Client: What is the target, and where does the binder sit on it?

Consultant: It is a DUF2188 domain-containing protein, or possibly one domain of it. The site combines a largely hydrophobic helical face with a neighboring strand and loops rich in charged residues. Every structure and every shift in binding discussed here comes from computation, with nothing measured.

Client: The binder is a nanobody, and both chains are numbered sequentially, with no antibody numbering scheme.

Target: MLIRLQCEQRQWRVLHPDRPEPIEFRDGARAYDFAEALARLHFVDTGQRAAVRVEASGAYVEAVSYG

Starting design: QVQLVESGGGLVQAGGSLRLSCAASGRRLIFYVVGWFRQAQGKEREFVATIEVLGGTTYYTNSVKGRFTISRDDATNTVYLQMNSLKPEDTAIYYCAAKDASDDTDYDDPDNYDYWGQGTQVTVSS

Predicted complex (target, then binder):
Amino acid sequence: MLIRLQCEQRQWRVLHPDRPEPIEFRDGARAYDFAEALARLHFVDTGQRAAVRVEASGAYVEAVSYG
Amino acid sequence: QVQLVESGGGLVQAGGSLRLSCAASGRRLIFYVVGWFRQAQGKEREFVATIEVLGGTTYYTNSVKGRFTISRDDATNTVYLQMNSLKPEDTAIYYCAAKDASDDTDYDDPDNYDYWGQGTQVTVSS
């Protein structure tokens, strides 16, 4: 499970494989906390690896992973 | 987008229990704050309970604390309201409602919720 966190035009977007539209936040900390919680709950519920990738300016980093 | 359908209402004697279900389709409830509201005849829709889908934090109106429990089951995409020690004043149409998880508006105001079920009648006889 890969959850993507993007920042564009001062708006933060969380992209989850099970939701076609992004979830939009004005606050990056709220966006990150939501993405992290989704990854953690997926691992807790299913035992499958989950991660948050932060994507900005054409680059990315895996911010956190579970499993 | 998300469609909500309530069930589990009915007629029950005072002191009895009911469990309401709010089944969601079209979208996963993990993306929504889910609340229960009720409307008694001749009154405005009032807040009953809310659950934050992530972390499971719950909020209740004072008149139902200790008697009602909101919960969720992600596997069945369903939110529940367990209603115990029912009183005649709990008689109302109960509505399930959802708002986007990114929405930071007050959880106890029905005007902040974007998606609503049709409602299920709960009648508590004395």
């Amino acid at each position: 499970m890969l959850i993507r966190l993007q920042c564009e035009q001062r708006q933060w977007r969380v992209l989850h494989p099970d939701r076609p539209e992004p979830i939009e936040f004005r606050d990056g900390a709220r966006a990150y906390d939501f993405a992290e919680a989704l990854a953690r709950l997926h691992f807790v519920d299913t035992g499958q690896r989950a991660a948050v990738r932060v994507e900005a300016s054409g680059a990315y980093v895996e911010a956190v992973s579970y499993g | 987008q998300v469609q909500l359908v309530e069930s589990g209402g009915g007629l029950v004697q005072a002191g009895g229990s009911l469990r309401l279900s709010c089944a969601a389709s079209g979208r996963r409830l993990i993306f929504y704050v889910v609340g229960w509201f009720r409307q008694a005849q001749g009154k405005e829709r009032e807040f009953v309970a809310t659950i934050e889908v992530l972390g499971g934090t719950t909020y209740y109106t004072n008149s139902v604390k200790g008697r009602f429990t909101i919960s969720r089951d992600d596997a069945t995409n369903t939110v529940y309201l367990q209603m115990n020690s029912l009183k005649p004043e709990d008689t109302a149409i109960y509505y399930c409602a959802a708002k986007d998880a990114s929405d930071d508006t007050d959880y106890d105001d029905p005007d902040n919720y974007d998606y609503w079920g049709q409602g299920t009648q709960v009648t508590v006889s004395s």

The first round swaps the binder's Arg27 to Tyr in CDR1 and Ala101 to Ile in CDR3. What happens?

Consultant: The predicted effect is neutral, so the starting design remains the current lead. Like arginine, tyrosine rests on the target's Pro20, but it reaches Glu21 with a hydrogen bond instead of a salt bridge. Ile101 keeps alanine's contact with the target's Phe34 and adds a backbone hydrogen bond to its Arg30. The two swaps may each be harmless, or they may cancel.

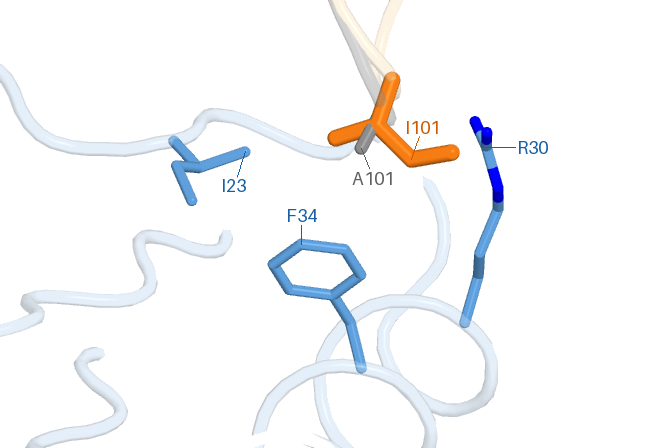
Ala101 to Ile near the target's Ile23, Arg30 and Phe34, with the old side chain gray, the new one orange and target residues blue. Throughout, dashed lines are the polar contacts of just the one model drawn; the text counts only contacts that most of the models share.

Client: What about Thr105 to Ile, in CDR3?

Consultant: It ranks about level and is not kept. Neither side chain has a steady hold on the target. Nearby, the binder's Ser102 lets go of the target's strand while Asp103 takes hold, with no net benefit.

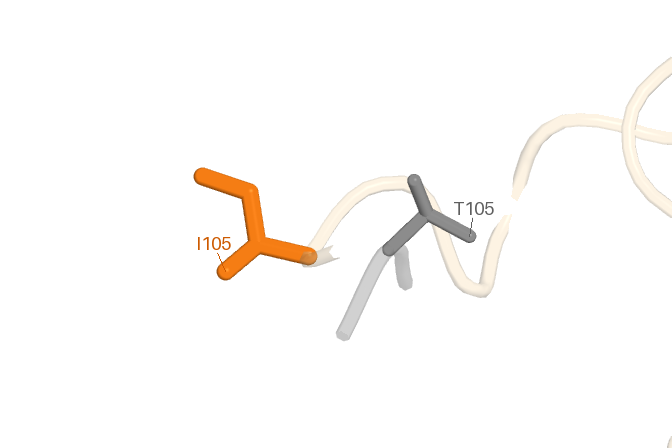
Thr105 to Ile, with no target residue close enough to draw.

Client: And Phe31 to Ala, in CDR1?

Consultant: That is computed to be unfavorable, and we drop it. The phenylalanine ring lies against the target's His16, Asp18, Arg19, Ile23, Phe34 and Leu38, spanning loop, strand and helix. With alanine, no reliable binding arrangement emerges, probably because a methyl group cannot fill that space.

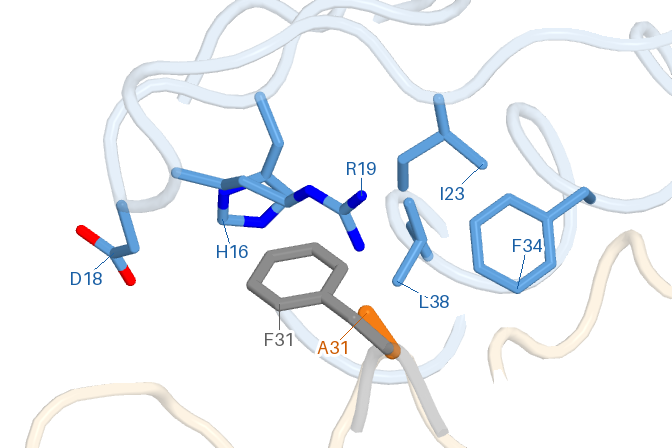
Phe31 to Ala, laid onto the earlier pose, with the target's His16, Asp18, Arg19, Ile23, Phe34 and Leu38.

Client: How does Ala101 to His fare on its own?

Consultant: It ranks better and becomes the current lead. Both side chains touch the target's Phe34, but a histidine ring may offer that aromatic neighbor more surface. Other shifts could contribute: the binder's Ile30 gains the target's Leu41, and Asp103 takes over from Ser102 against the target's Phe25, also hydrogen bonding to the backbone of Arg26.

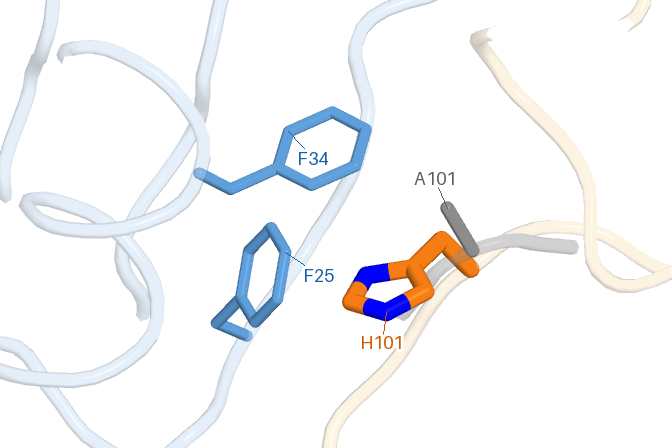
Ala101 to His beside the target's Phe25 and Phe34.

Client: Next door in CDR3, what does Ser102 to Gly do?

Consultant: The predicted effect is positive, so glycine joins His101 in the current lead. The backbone hydrogen bond to the target's Arg30 is there before and after, and it needs no side chain. The contacts don't explain the gain, though glycine may let the loop bend more comfortably.

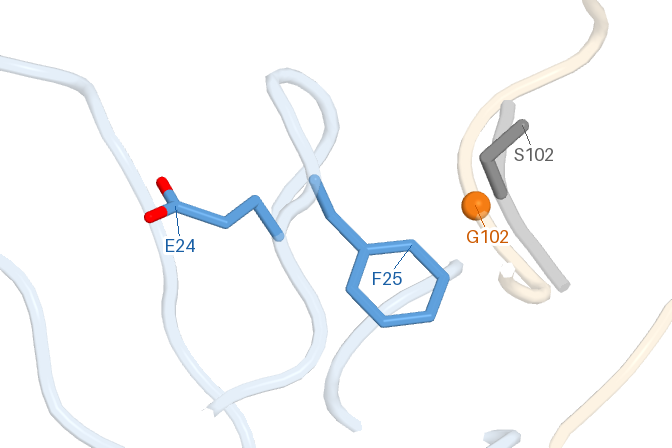
Ser102 to Gly near the target's Glu24 and Phe25.

Client: Farther along CDR3, what about Asp111 to Asn?

Consultant: The ranking hardly moves, and the current lead stands. Neither residue steadily touches the target. A salt bridge from the binder's Glu52 to the target's Arg30 disappears at no evident cost.

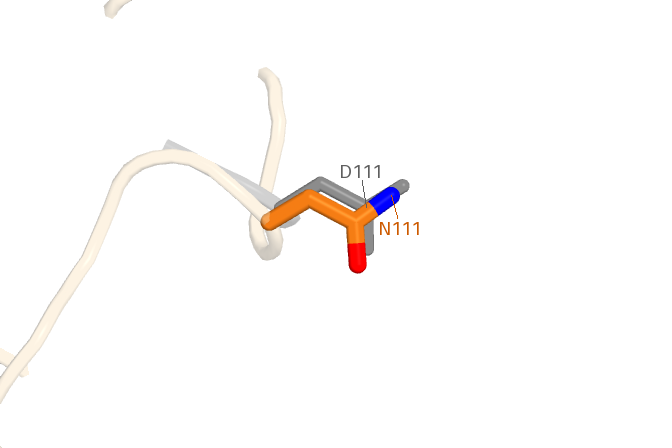
Asp111 to Asn, with no target residue within drawing range.

Client: And its neighbor, Pro110 to Gln?

Consultant: This is computed to be neutral too, and is left out. Proline and glutamine both lack a lasting target contact. The Glu52 salt bridge goes again, while the binder's Asp103 gains contact with the target's Asp27.

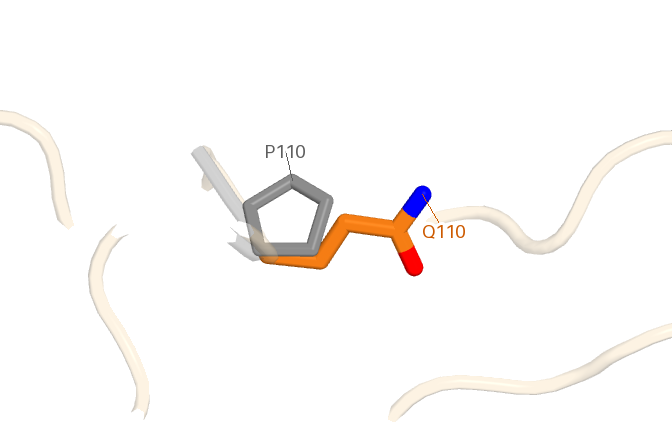
Pro110 to Gln, with no target residue near enough to show.

Client: Back in CDR1, what does Tyr32 to Arg give?

Consultant: A strongly negative predicted effect, so tyrosine stays. It only grazes the target's Arg19, yet with arginine the complex has no dependable pose. Repulsion between the two positive charges is one possibility, but so slight a contact explains little.

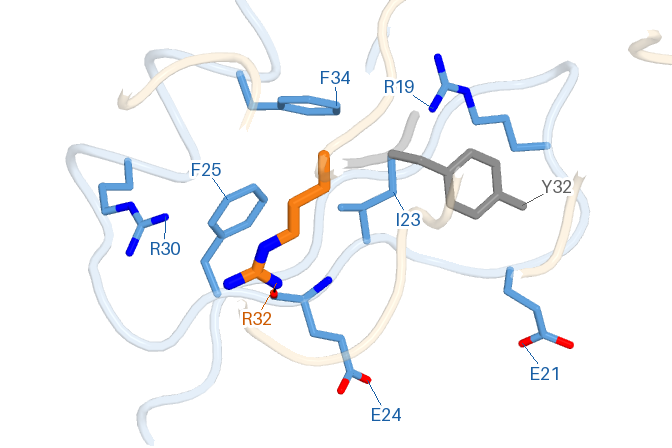
Tyr32 to Arg amid the target's Arg19, Glu21, Ile23, Phe25, Arg30 and Phe34.

Client: And Tyr32 to Gln?

Consultant: That also ranks far worse and is discarded, again without a trustworthy pose. Glutamine is uncharged, so repulsion cannot account for both results. More likely the tyrosine ring supports the shape of the binding loops or the edge of the interface.

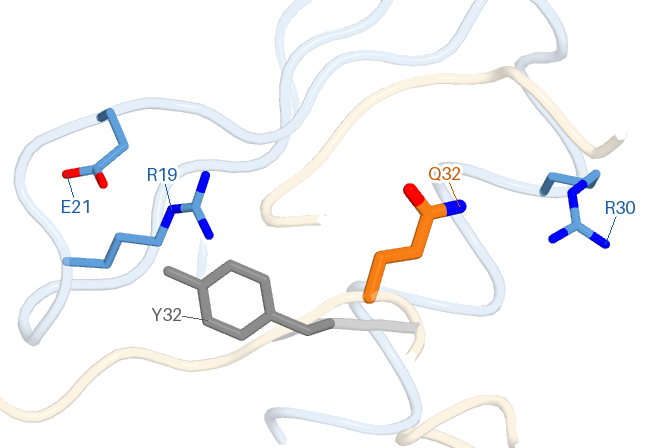
Tyr32 to Gln, laid onto the earlier pose, with the target's Arg19, Glu21 and Arg30.

Client: What happens with Arg27 to Asn?

Consultant: It is computed to be highly unfavorable, and the current lead keeps arginine. That residue forms a salt bridge with the target's Glu21, whereas the asparagine variant cannot be placed with confidence. Since the longer tyrosine was tolerated alongside Ile101, reach and surface may matter more than charge alone.

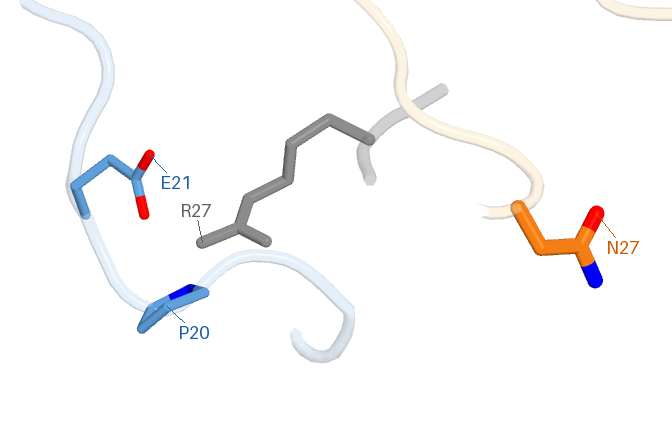
Arg27 to Asn, laid onto the earlier pose, beside the target's Pro20 and Glu21.

Client: Suppose Thr105 to Ile and Asp111 to Asn come together?

Consultant: The predicted effect is negligible, as it was for each separately, and neither is adopted. Both positions still lack steady target contacts, and the Glu52 salt bridge again proves dispensable.

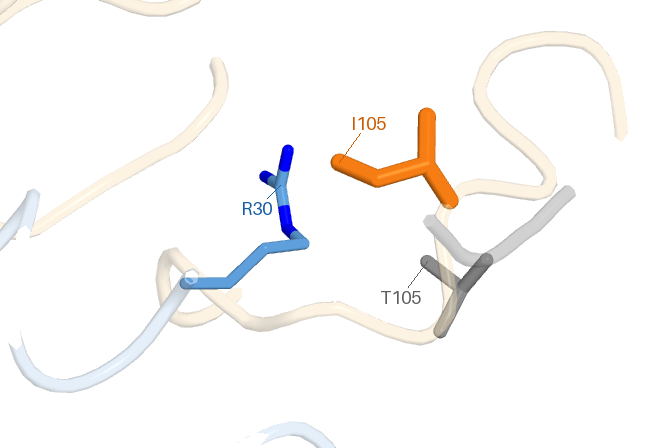
Thr105 to Ile, with the target's Arg30.

Client: How about Asp103 to Ile, in CDR3?

Consultant: The variant ranks worse, so aspartate is retained. Asp103 sits against the target's Phe25 and Arg26 and hydrogen bonds to the backbone of its Arg26 and Asp27. Isoleucine's side chain cannot make such bonds and merely brushes the target's Glu24. The binder's Gly102 also loses its bond to the target's Arg30, suggesting that the aspartate helps pin this stretch of loop.

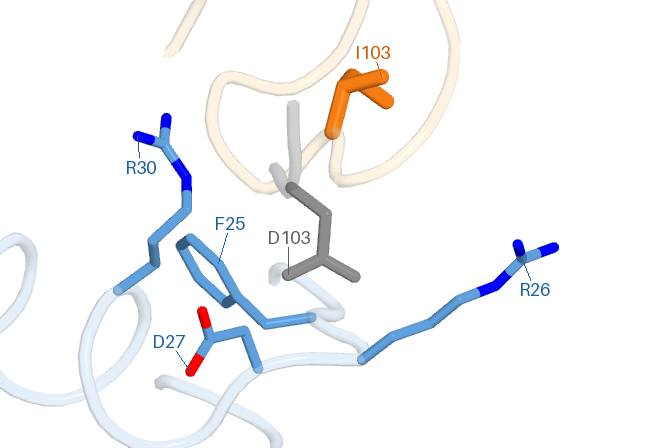
Asp103 to Ile near the target's Phe25, Arg26, Asp27 and Arg30.

Client: What if Lys99 goes to Val while His101 returns to Ala, both in CDR3?

Consultant: The pair is computed to be favorable and enters the current lead. Position 99 has no steady target contact either way, and Ala101 touches the target's Phe34 as histidine did. In CDR1, Arg28 gains a salt bridge to the target's Asp18, Phe31 meets that same residue, and Ile30 reaches the target's Leu38. In CDR2, Leu54 loses the target's Ala37 and Leu38. Valine might reseat the loops from within, but neither swap is isolated in this background.

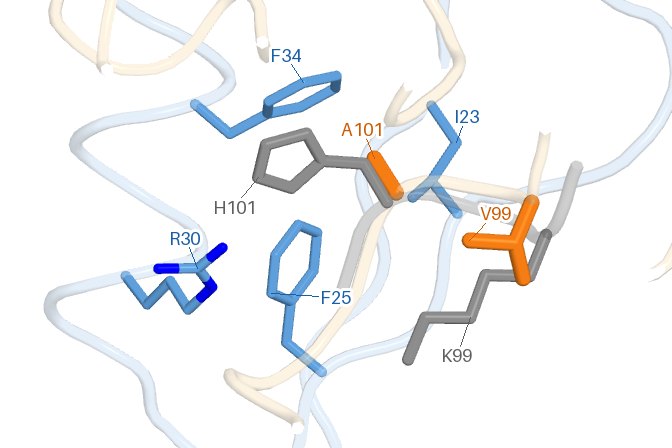
His101 to Ala and Lys99 to Val, with the target's Ile23, Phe25, Arg30 and Phe34.

Client: In CDR2, what does Glu52 to Asp do?

Consultant: The predicted effect is negative, and large, so glutamate stays. Both acids form a salt bridge with the target's Arg30. However, the binder's Arg28 and Phe31 lose the target's Asp18, and its Ile30 loses the target's Leu41. Perhaps the shorter side chain keeps its bridge only by pulling the binder out of position.

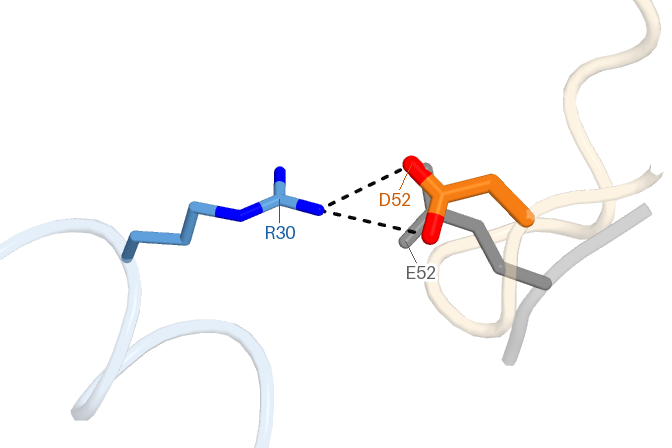
Glu52 to Asp beside the target's Arg30.

Client: And Gly55 to Ser, in the same loop?

Consultant: This one ranks better and is carried forward. Neither residue holds the target, but the adjacent Leu54 leaves the target's Arg30 and Asp33 and returns to Ala37 and Leu38, more suitable partners for a hydrocarbon side chain. The binder's Asp104 also gains a salt bridge to the target's Arg30, although Phe31 loses Asp18. Serine may act indirectly by restricting the loop's shape.

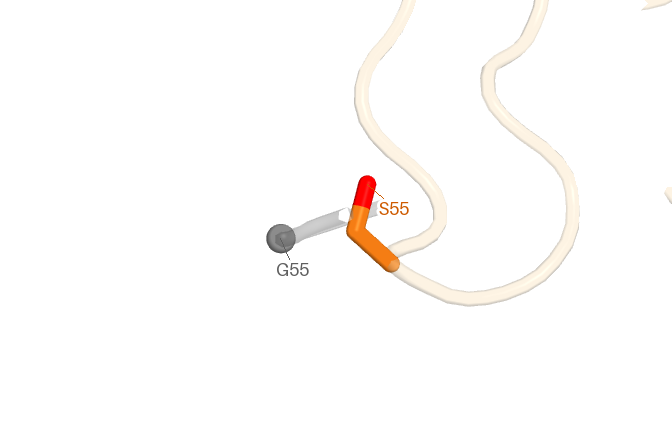
Gly55 to Ser, with the old binder laid onto the new pose and no target residue close enough to draw.

Client: What about Arg27 to Lys?

Consultant: It is computed to be very unfavorable, and we leave it behind. Lysine preserves the salt bridge to the target's Glu21 but gives up Pro20, and the binder's Ile30 comes off the target's Leu38. Charge alone seems insufficient. Arginine and tyrosine both end in a broad, flat group that could lie against proline, which lysine lacks and asparagine may be too short to deliver.

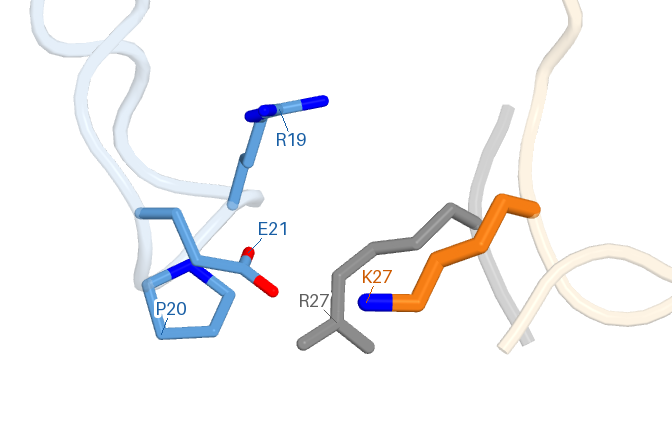
Arg27 to Lys near the target's Arg19, Pro20 and Glu21.

Client: Now take Arg27 to Val, Tyr32 to Trp and Ala101 to Glu together.

Consultant: The combination ranks much worse, leaving the current lead unchanged. Val27 loses the target's Pro20 and Glu21 and only skims Arg19. Trp32 has just a glancing contact with Arg19, where tyrosine makes a hydrogen bond in the current lead. Glu101 touches the target's Phe25 as well as Phe34, putting a charge beside hydrophobic rings. Any of these could hurt, and the blame cannot be divided.

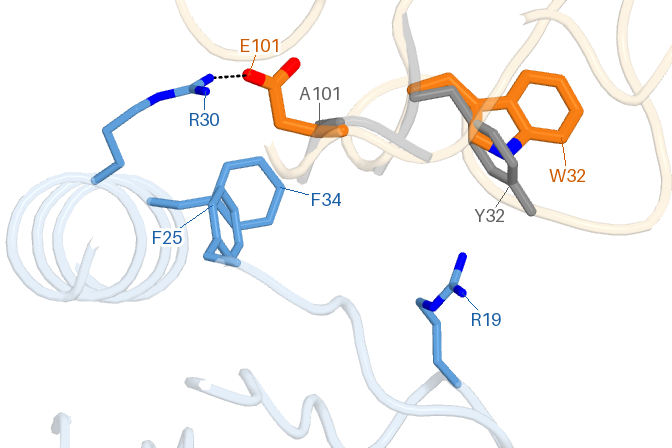
Ala101 to Glu and Tyr32 to Trp, with the target's Arg19, Phe25, Arg30 and Phe34.

Client: How about Ile30 to Leu in CDR1, with Thr105 to Ile and Asn112 to Asp in CDR3?

Consultant: Their predicted effect is positive, and all three go into the current lead. Ile30 nestles against the target's Leu38 and Leu41, while leucine only lightly touches those and Phe34. Positions 105 and 112 have no steady target contact before or after. Elsewhere, the binder's Arg28 and Phe31 settle against the target's Asp18, and Ala101 gains a backbone hydrogen bond to the target's Arg30. The benefit may lie in that overall fit, but no single swap can claim it.

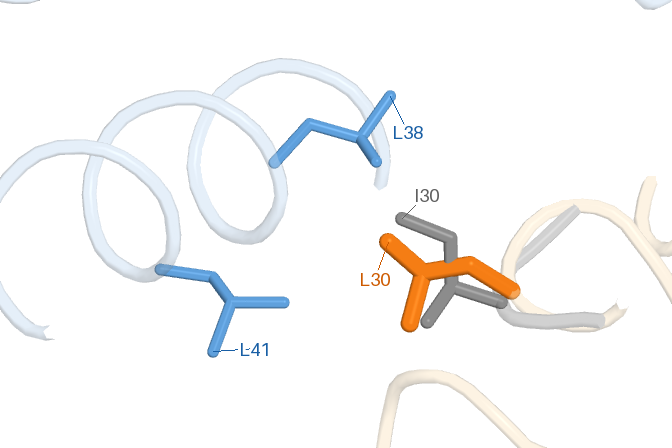
Ile30 to Leu beside the target's Leu38 and Leu41.

Client: And Leu30 to Trp, Leu54 to Val and Gly102 to Val, one in each CDR?

Consultant: That set is computed to be strongly unfavorable and is not kept. Trp30 leans on the target's Leu41, and Val54 adds Leu41 to leucine's contacts with Phe34, Ala37 and Leu38. But Val102 loses glycine's backbone bond to the target's Arg30 and only grazes it and the strand. The binder's Arg27 also loses Pro20, and Arg28 loses Asp18. Added bulk may displace the binder, though the responsible swap is unclear.

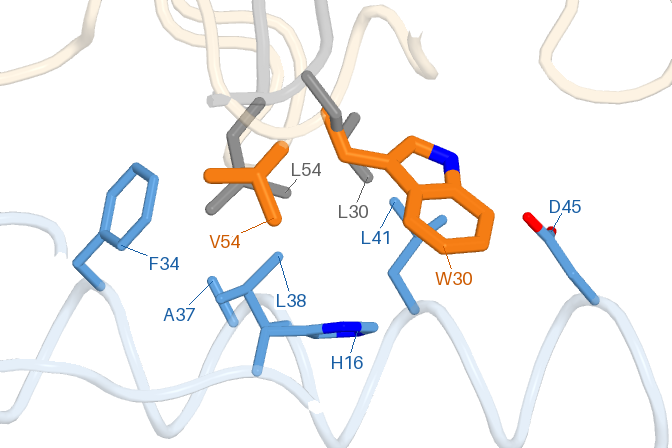
Leu54 to Val and Leu30 to Trp, with the target's His16, Phe34, Ala37, Leu38, Leu41 and Asp45.

Client: Which design comes out best overall?

Consultant: The current lead, which ranks far better than the start and has a confidently predicted interface. It carries Ile30 to Leu, Gly55 to Ser, Lys99 to Val, Ser102 to Gly, Thr105 to Ile and Asn112 to Asp, with position 101 back at alanine.

Final design: QVQLVESGGGLVQAGGSLRLSCAASGRRLLFYVVGWFRQAQGKEREFVATIEVLSGTTYYTNSVKGRFTISRDDATNTVYLQMNSLKPEDTAIYYCAAVDAGDDIDYDDPDDYDYWGQGTQVTVSS

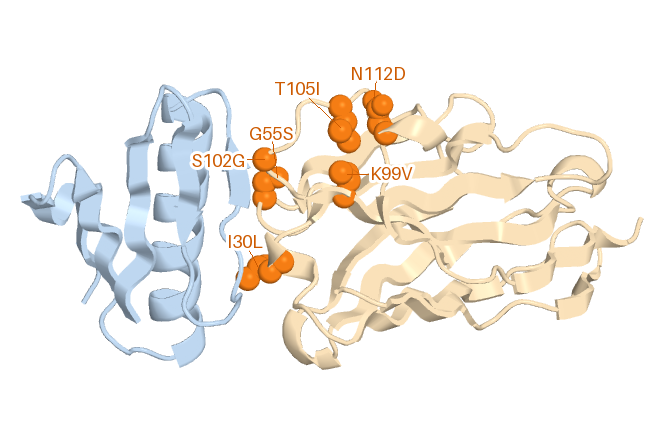
The final complex, with the target pale blue, the binder pale orange and side chains that differ from the start as orange spheres.

Client: So what does this target want from a binder?

Consultant: The predictions favor a hydrophobic center bordered by well-placed charges. The binder's Phe31 supplies a large ring between the target's loop and helix, while Leu54 covers the target's Phe34, Ala37 and Leu38. On the target's loop, the binder's Arg27 pairs with Glu21 and rests on Pro20, Arg28 pairs with Asp18, and Asp100 pairs with Arg19. The target's Arg30 takes a salt bridge from Asp104 and backbone hydrogen bonds from Ala101 and Gly102.

They also favor keeping Tyr32, Glu52 and Asp103, with glycine at 102 and serine at 55, probably in part to shape the loops. They argue against shrinking Phe31, putting arginine or glutamine at 32, or making 103 hydrophobic. Above all, matching charge is not enough: lysine at 27 and aspartate at 52 keep their salt bridges yet rank far worse, so length and shape appear to matter as well.